Substitutions in an antibody Fv against a winged helix-turn-helix protein

The target is a winged helix-turn-helix DNA-binding protein from Enterocloster lavalensis, or possibly one domain of it: MFRRTAIGTNGISETKNETDDTKETIALSLIRENPAITQKEIKEKMGISLVTVKRLMANLQKSGRIQRKGSSRSGTWQVEEPKD

The starting binder is an antibody Fv: VH: EVQLLESGGGLVQPGGSLRLSCAASGFTLSDANSMWVRQAPGKGLEWVSGIYRYIGIAVYADSVKGRFTISRDNSKNTLYLQMNSLRAEDTAVYYCAYAQPDGDDGHVFSIWGQGTMVTVSS VL: DIQMTQSPSTLSASVGDRVTITCRASQSIDDELAWYQQKPGKAPKLLIYKASTLQSGVPSRFSGSGSGTEFTLTISSLQPDDFATYYCQQSADWYTFGQGTKVEIK

Predicted structure:
Amino acid sequence: MFRRTAIGTNGISETKNETDDTKETIALSLIRENPAITQKEIKEKMGISLVTVKRLMANLQKSGRIQRKGSSRSGTWQVEEPKD
Amino acid sequence: EVQLLESGGGLVQPGGSLRLSCAASGFTLSDANSMWVRQAPGKGLEWVSGIYRYIGIAVYADSVKGRFTISRDNSKNTLYLQMNSLRAEDTAVYYCAYAQPDGDDGHVFSIWGQGTMVTVSS
Amino acid sequence: DIQMTQSPSTLSASVGDRVTITCRASQSIDDELAWYQQKPGKAPKLLIYKASTLQSGVPSRFSGSGSGTEFTLTISSLQPDDFATYYCQQSADWYTFGQGTKVEIK
Repeated sequence: MFRRTAIGTNGISETKNETDDTKETIALSLIRENPAITQKEIKEKMGISLVTVKRLMANLQKSGRIQRKGSSRSGTWQVEEPKD
Repeated sequence: EVQLLESGGGLVQPGGSLRLSCAASGFTLSDANSMWVRQAPGKGLEWVSGIYRYIGIAVYADSVKGRFTISRDNSKNTLYLQMNSLRAEDTAVYYCAYAQPDGDDGHVFSIWGQGTMVTVSS
Repeated sequence: DIQMTQSPSTLSASVGDRVTITCRASQSIDDELAWYQQKPGKAPKLLIYKASTLQSGVPSRFSGSGSGTEFTLTISSLQPDDFATYYCQQSADWYTFGQGTKVEIK
């Protein structure tokens, strides 16, 4: 599942998760599901261009939300959870 | 023949709700990306919402998040836009548009409906 | 959020004129840009995608160029059928339209 949709009872309040989702949240979910996911796969699943994926991934890494593990070619991503 | 047909527009009070429908014929709606685009009288085009690919990632413009819900019923080959908490600024012609896969991105929106008018007025 | 800015907002021209419309993106969108034509009371019609590829059935007097943040739609010799409003749209980060350029009879 690449997107979580709040399935409506008459209480639309359960849809707040969908309205609060960001590119960052969606990308992190994809990475958690497949830590070896490629930028091309993220592009295909999110419906955004590769330049946007590169920008998104760079920002996530710079802000500490993801970290590359292993080699640059064969490594995987590790998602860092925020400290709340 | 390939067609998209919108329906469900009309006059509604502020705070009210409408559901727009976009029936597709001549092609399978779930095979590509879909979007709703609106145009207020005398104004430009504004993207409202889209569903990307068969699995259906739904995305929304900030102006409608939390109020509008896009959905798709593949058995009826129909795209929907549920519009809640309507405001005067939502007054517009609403178009649906469809992009078939072109072997790469599926972002080439060559198929459009005729539009359905939504008026939000006291 | 990628913002698209068109210029000019309105353009007056005569049949036979060369018309140029520009579109600027707030961030690079590579070549992920489309151009649409819209006439009053009608749905938009796709003219150009991927910045420079003509949609099937679009006359060759239309051309598109650019990449990154700067894009141009050119009509080499304006015809009566070309008086319309033109919109650019980015598809690099979901979708955003420019404000439009109305091409009017001089």

Numbering runs sequentially along each chain. Binder residues are marked VH or VL, and all others belong to the target. Structures and binding outcomes alike are predictions from a computer model of the interface, not measurements.

The site centres on a short target loop, G47 to S49, between a helix carrying E44, K45 and M46 and another carrying V51, T52 and R55. K23, I26 and L30 lie alongside. The heavy chain meets the stretch from K43 to G47, while the light chain covers S49 to R55 and reaches across to K23 and I26. Each design is made from, and compared with, the best so far, which we call the reference.

We begin with VL D30V/A92Y. VL D30, in CDR-L1, rests against target V51, and the backbone of VL A92, in CDR-L3, hydrogen-bonds to target S49 and T52. The variant is predicted to bind less tightly than the reference. The model cannot place it reliably, so there are no new contacts to read. A tyrosine may crowd the close backbone approach, but either substitution could be responsible.

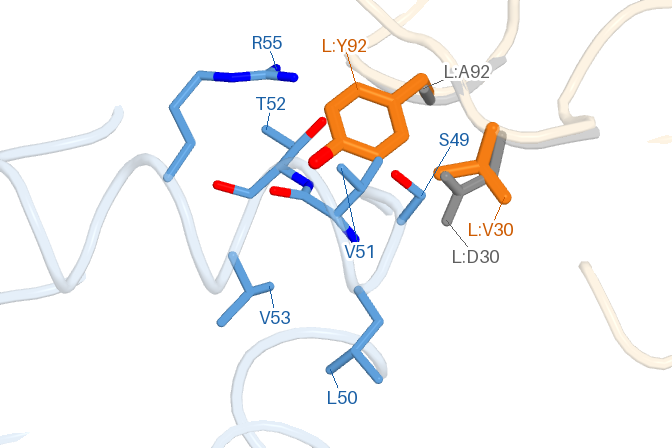
VL D30V/A92Y laid onto the reference pose near target S49, V51, T52 and R55, with old side chains gray, new ones orange and target residues blue. In every panel, a dashed line is a polar contact in that particular model; the description keeps to bonds found in a majority of the models.

Again from the starting design comes VH I57M/H107T. VH I57, in CDR-H2, grazes target F2 and K45, while VH H107, in CDR-H3, lies against G47 and hydrogen-bonds to its backbone. The predicted effect on binding is unfavorable, and the pose is uncertain. Threonine may be too short to reach G47 as histidine does, though its effect cannot be separated from the methionine's.

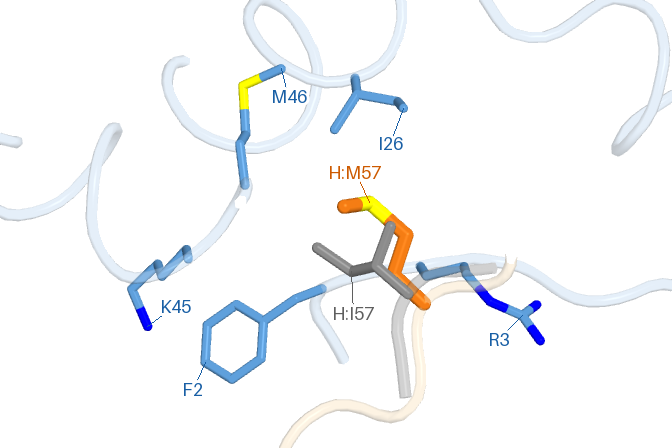
VH I57M laid onto the reference pose, with target F2, I26, K45 and M46.

VH Y52I replaces a CDR-H2 tyrosine that lies across target K45, M46 and G47 and hydrogen-bonds to the E44 backbone. In the model, binding moves sharply upward, and this design becomes the reference. The isoleucine keeps only M46 and G47, the Fv shifts, and VH N74 meets target G11. A compact hydrophobic side chain probably lets the binder settle better against the helix end, which seems to outweigh the lost hydrogen bond.

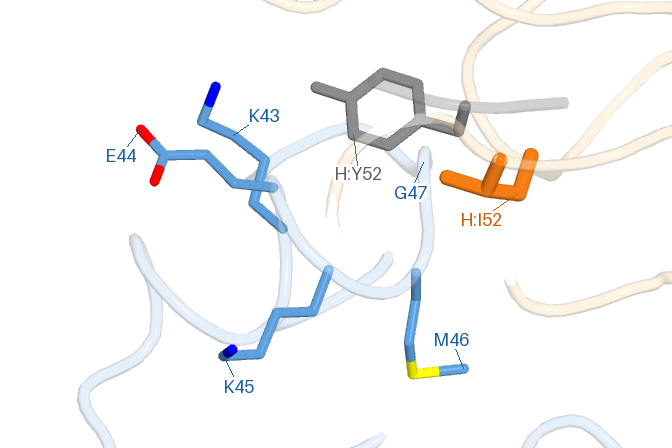
VH Y52I beside target residues K43 to G47.

On that background, VL D93Y changes a CDR-L3 aspartate that touches target K23 and T52 and forms a salt bridge with the lysine. The computed effect is strongly negative, and the substitution is dropped. No dependable pose emerges. Tyrosine both removes the charge that pairs with K23 and adds a large ring, and either could plausibly upset this part of the interface.

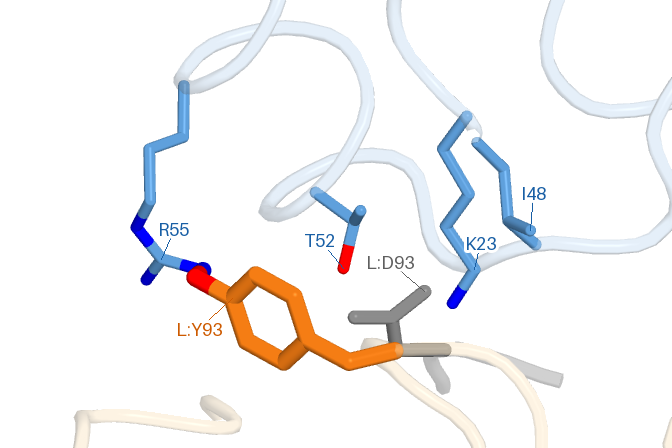
VL D93Y with target K23, I48, T52 and R55.

VH Y54M/I55V alters neighbours in CDR-H2, where the tyrosine contacts target E44 and the isoleucine K45. By the prediction, this variant may well bind about as tightly as the reference, which stays in place. The valine still reaches K45, but the methionine finds no lasting partner, and the shifted pose separates VH N74 from G11. Neither that contact nor the aromatic ring appears essential.

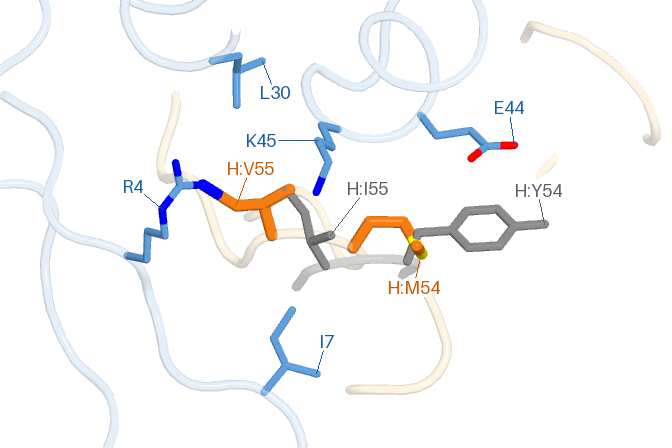
VH Y54M/I55V with target L30, E44 and K45.

VH I55Y changes only the isoleucine resting on target K45. The variant is predicted to bind about as tightly as the reference and is not kept. The tyrosine reaches L30 as well as K45, and as the pose adjusts, VH K65 gains a salt bridge to target D21 while VH N74 leaves G11. There seems to be room for a larger residue, although the added contacts bring no net benefit.

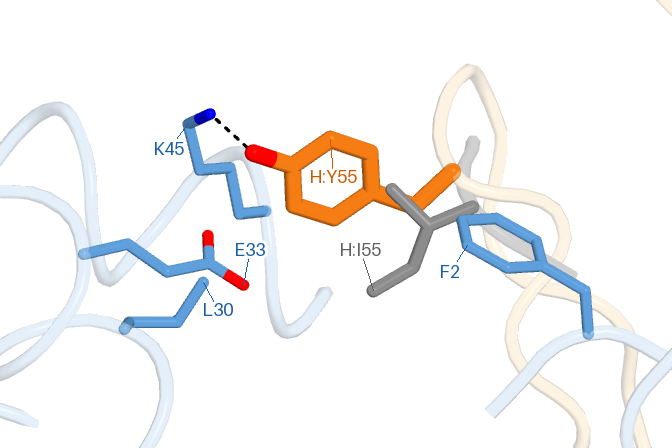
VH I55Y with target F2, L30, E33 and K45.

VH Y54I/I57L replaces the tyrosine on target E44 and an isoleucine that now sits against I26. The predicted effect is favorable, and both substitutions join VH Y52I in the reference. VH I54 contacts E44 and K45, and VH L57 contacts F2 and I26, while the VH N74 contact with G11 is lost. Aliphatic side chains probably suit this surface of hydrophobic residues and the carbon stems of charged ones, but the gain belongs to the pair.

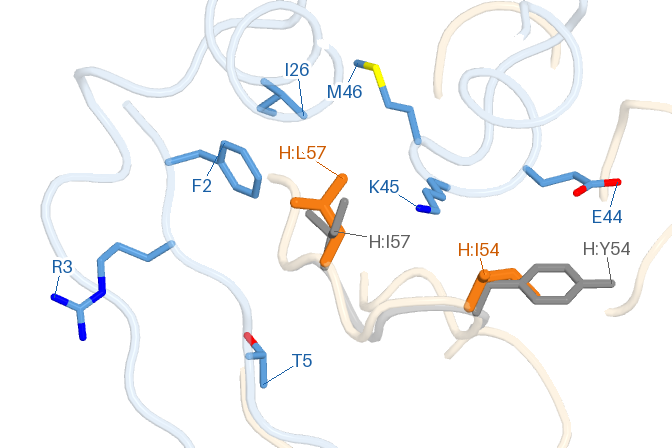
VH Y54I/I57L with target F2, I26, E44, K45 and M46.

VH A58K puts a lysine at a CDR-H2 position with no consistent target contact. Modelled binding moves neither up nor down to any real extent, so the alanine stays. The lysine only brushes target E18, and a shift brings VH L57 onto M46. So glancing an approach between opposite charges is probably worth little.

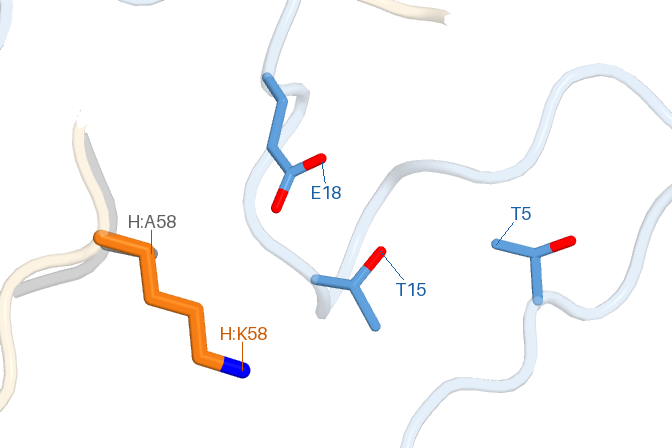
VH A58K with target T5, T15 and E18.

The next design combines VH D104S/D105L with VL A92P. In CDR-H3, VH D104 skims target K43, while VH D105 forms a salt bridge with it, touches S49 and hydrogen-bonds to the L50 backbone. VL A92 makes its backbone bonds to S49 and T52. The predicted effect is strongly negative, with no trustworthy pose, and the reference stands. Proline lacks an amide hydrogen and constrains the backbone, so it could break the pairing with S49, though removing the aspartates may also contribute.

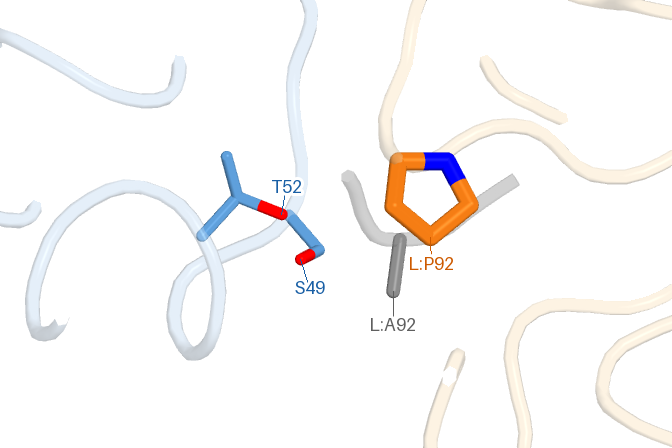
VL A92P with target S49 and T52.

VH S110K comes together with VL Q27K/D31T. Of the original residues, only VL Q27 in CDR-L1 steadily engages the target, lying against R55 and hydrogen-bonding to it. The variant is predicted to bind more tightly, and all three substitutions pass into the reference. The contacts do not readily explain why. VL K27 remains against R55 despite their like charges, and the other two still have no regular partner. The pose shifts so that VH L57 meets M46, VH H107 meets G47 and VL E32 meets S49, while VH D105 loses its packing against K43 and S49 and its salt bridge. The benefit may be indirect.

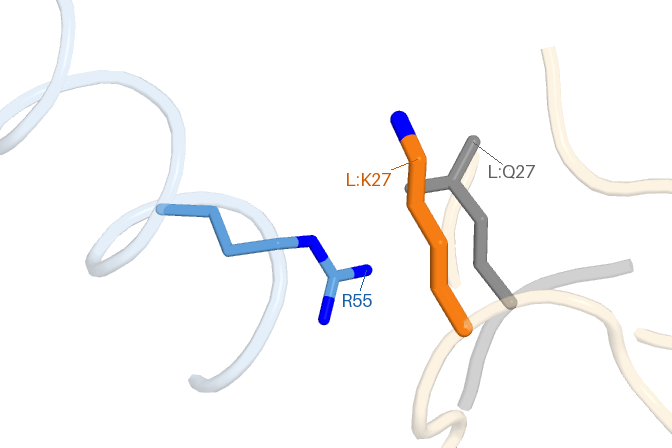
VL Q27K beside target R55.

VH I52L/I55R changes the isoleucine on target M46 and G47 and the one on K45. This variant is expected to bind less tightly than the reference and is set aside. In a shifted pose, the leucine keeps the same partners, whereas the arginine brings its positive charge close to K45. Repulsion is a reasonable guess, since uncharged valine and tyrosine are tolerated at VH 55, but leucine's different shape may also matter.

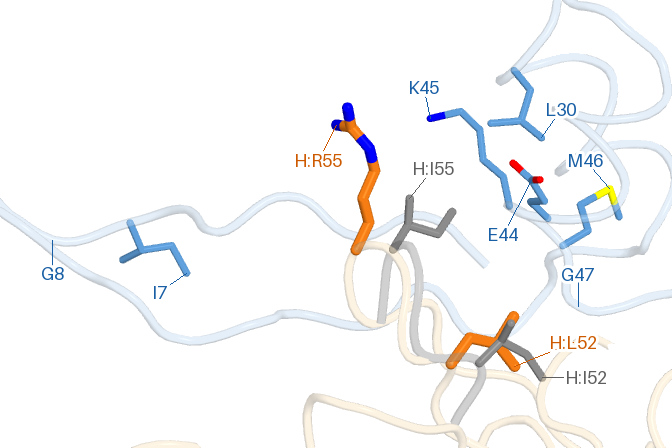
VH I52L/I55R with target L30, E44, K45, M46 and G47.

VH I52V/L57I shortens the residue on target M46 and G47 and returns the leucine on I26 and M46 to isoleucine. The computed effect is unfavorable, so neither is kept. The valine retains both partners, VH I57 touches F2 and I26 but not M46, and the altered pose brings VL D30 against V51. Poorer filling of the space around M46, through either substitution, could account for the loss.

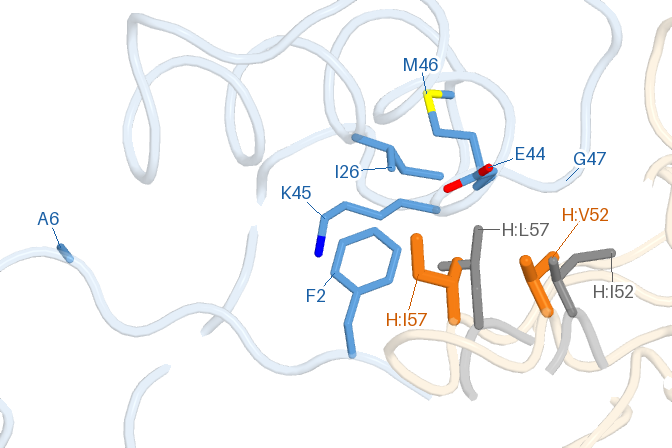
VH I52V/L57I with target F2, I26, M46 and G47.

VH I54R is paired with VL A92I/D93T. VH I54 lies on target E44 and K45, VL A92 bonds to S49 and T52, and VL D93 holds the salt bridge to K23. In the model, binding moves steeply downward, and the reference is unchanged. The complex is too uncertain to interpret. Loss of the VL 93 carboxylate is a likely contributor, in keeping with VL D93Y, but the other substitutions cannot be cleared.

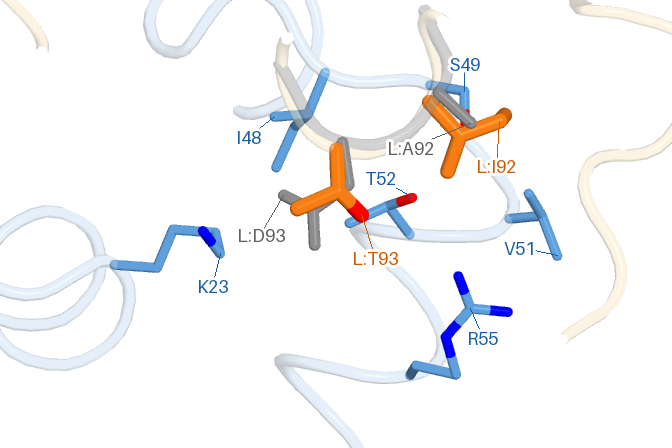
VL A92I/D93T laid onto the reference pose, with target K23, I48, S49 and T52.

Another design joins VH G56N to VL A92Q/W94Q. VH G56 has no stable target contact, and VL A92 pairs with S49 and T52. VL W94 nestles against target K23, I26 and I48 and hydrogen-bonds to the M46 backbone. The predicted effect is strongly negative, and nothing is carried forward. Without a reliable pose, we can only infer a cause: glutamine cannot replace the broad nonpolar face of tryptophan, though that substitution is not tested alone.

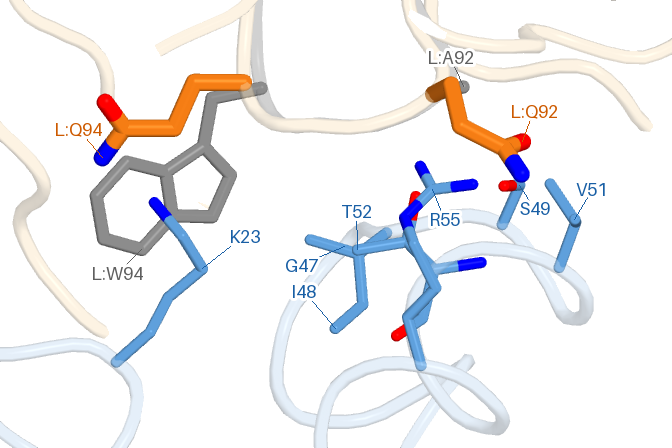
VL A92Q/W94Q laid onto the reference pose, with target K23, G47, I48, S49 and T52.

VL A92S adds a hydroxyl to the residue whose backbone bonds to target S49 and T52. By the prediction, this variant may well bind about as tightly as the reference, which keeps its alanine. The pose shifts, but backbone bonds to both residues persist, and the serine side chain hydrogen-bonds to both as well. Those new bonds may only repay the cost of taking the hydroxyl out of water.

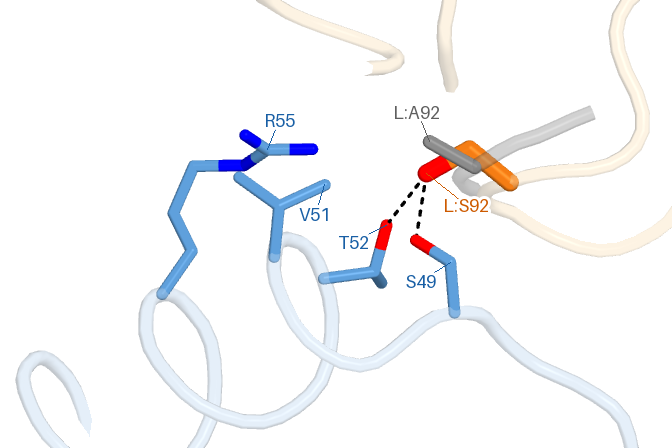
VL A92S with target S49, V51, T52 and R55.

The best design overall carries VH Y52I/Y54I/I57L/S110K and VL Q27K/D31T. Its interface is confidently modelled, and it is predicted to bind far more tightly than the starting Fv. Its sequence is: VH: EVQLLESGGGLVQPGGSLRLSCAASGFTLSDANSMWVRQAPGKGLEWVSGIIRIIGLAVYADSVKGRFTISRDNSKNTLYLQMNSLRAEDTAVYYCAYAQPDGDDGHVFKIWGQGTMVTVSS VL: DIQMTQSPSTLSASVGDRVTITCRASKSIDTELAWYQQKPGKAPKLLIYKASTLQSGVPSRFSGSGSGTEFTLTISSLQPDDFATYYCQQSADWYTFGQGTKVEIK

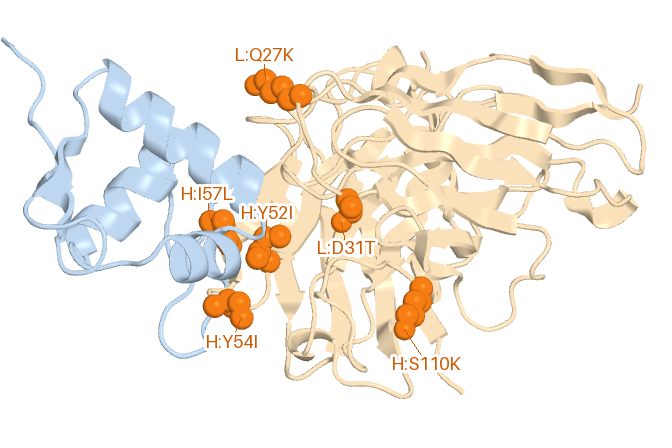
The whole final complex, with the target pale blue, the binder pale orange and side chains that differ from the start as orange spheres.

Against this target, the predictions favor an aliphatic CDR-H2 over I26 and the stretch from E44 to G47. Isoleucine at VH 52 has the clearest support, and isoleucine at VH 54 with leucine at VH 57 helps as a pair. VH 55 accepts uncharged residues of different sizes, while arginine there, next to target K45, is suspect. Like charges are not always prohibitive, since VL K27 sits beside target R55 in the best design.

The predictions also favor preserving CDR-L3: a small residue, alanine or serine, at VL 92 for backbone pairing with S49 and T52, aspartate at VL 93 facing K23, and tryptophan at VL 94 against I26 and I48. Every design with bulk or proline at VL 92, or without that aspartate or tryptophan, fares worse, although only VL D93Y isolates a single culprit. Extra polar contacts bring no clear predicted gain, so the fit around the target's G47 to S49 loop deserves attention first.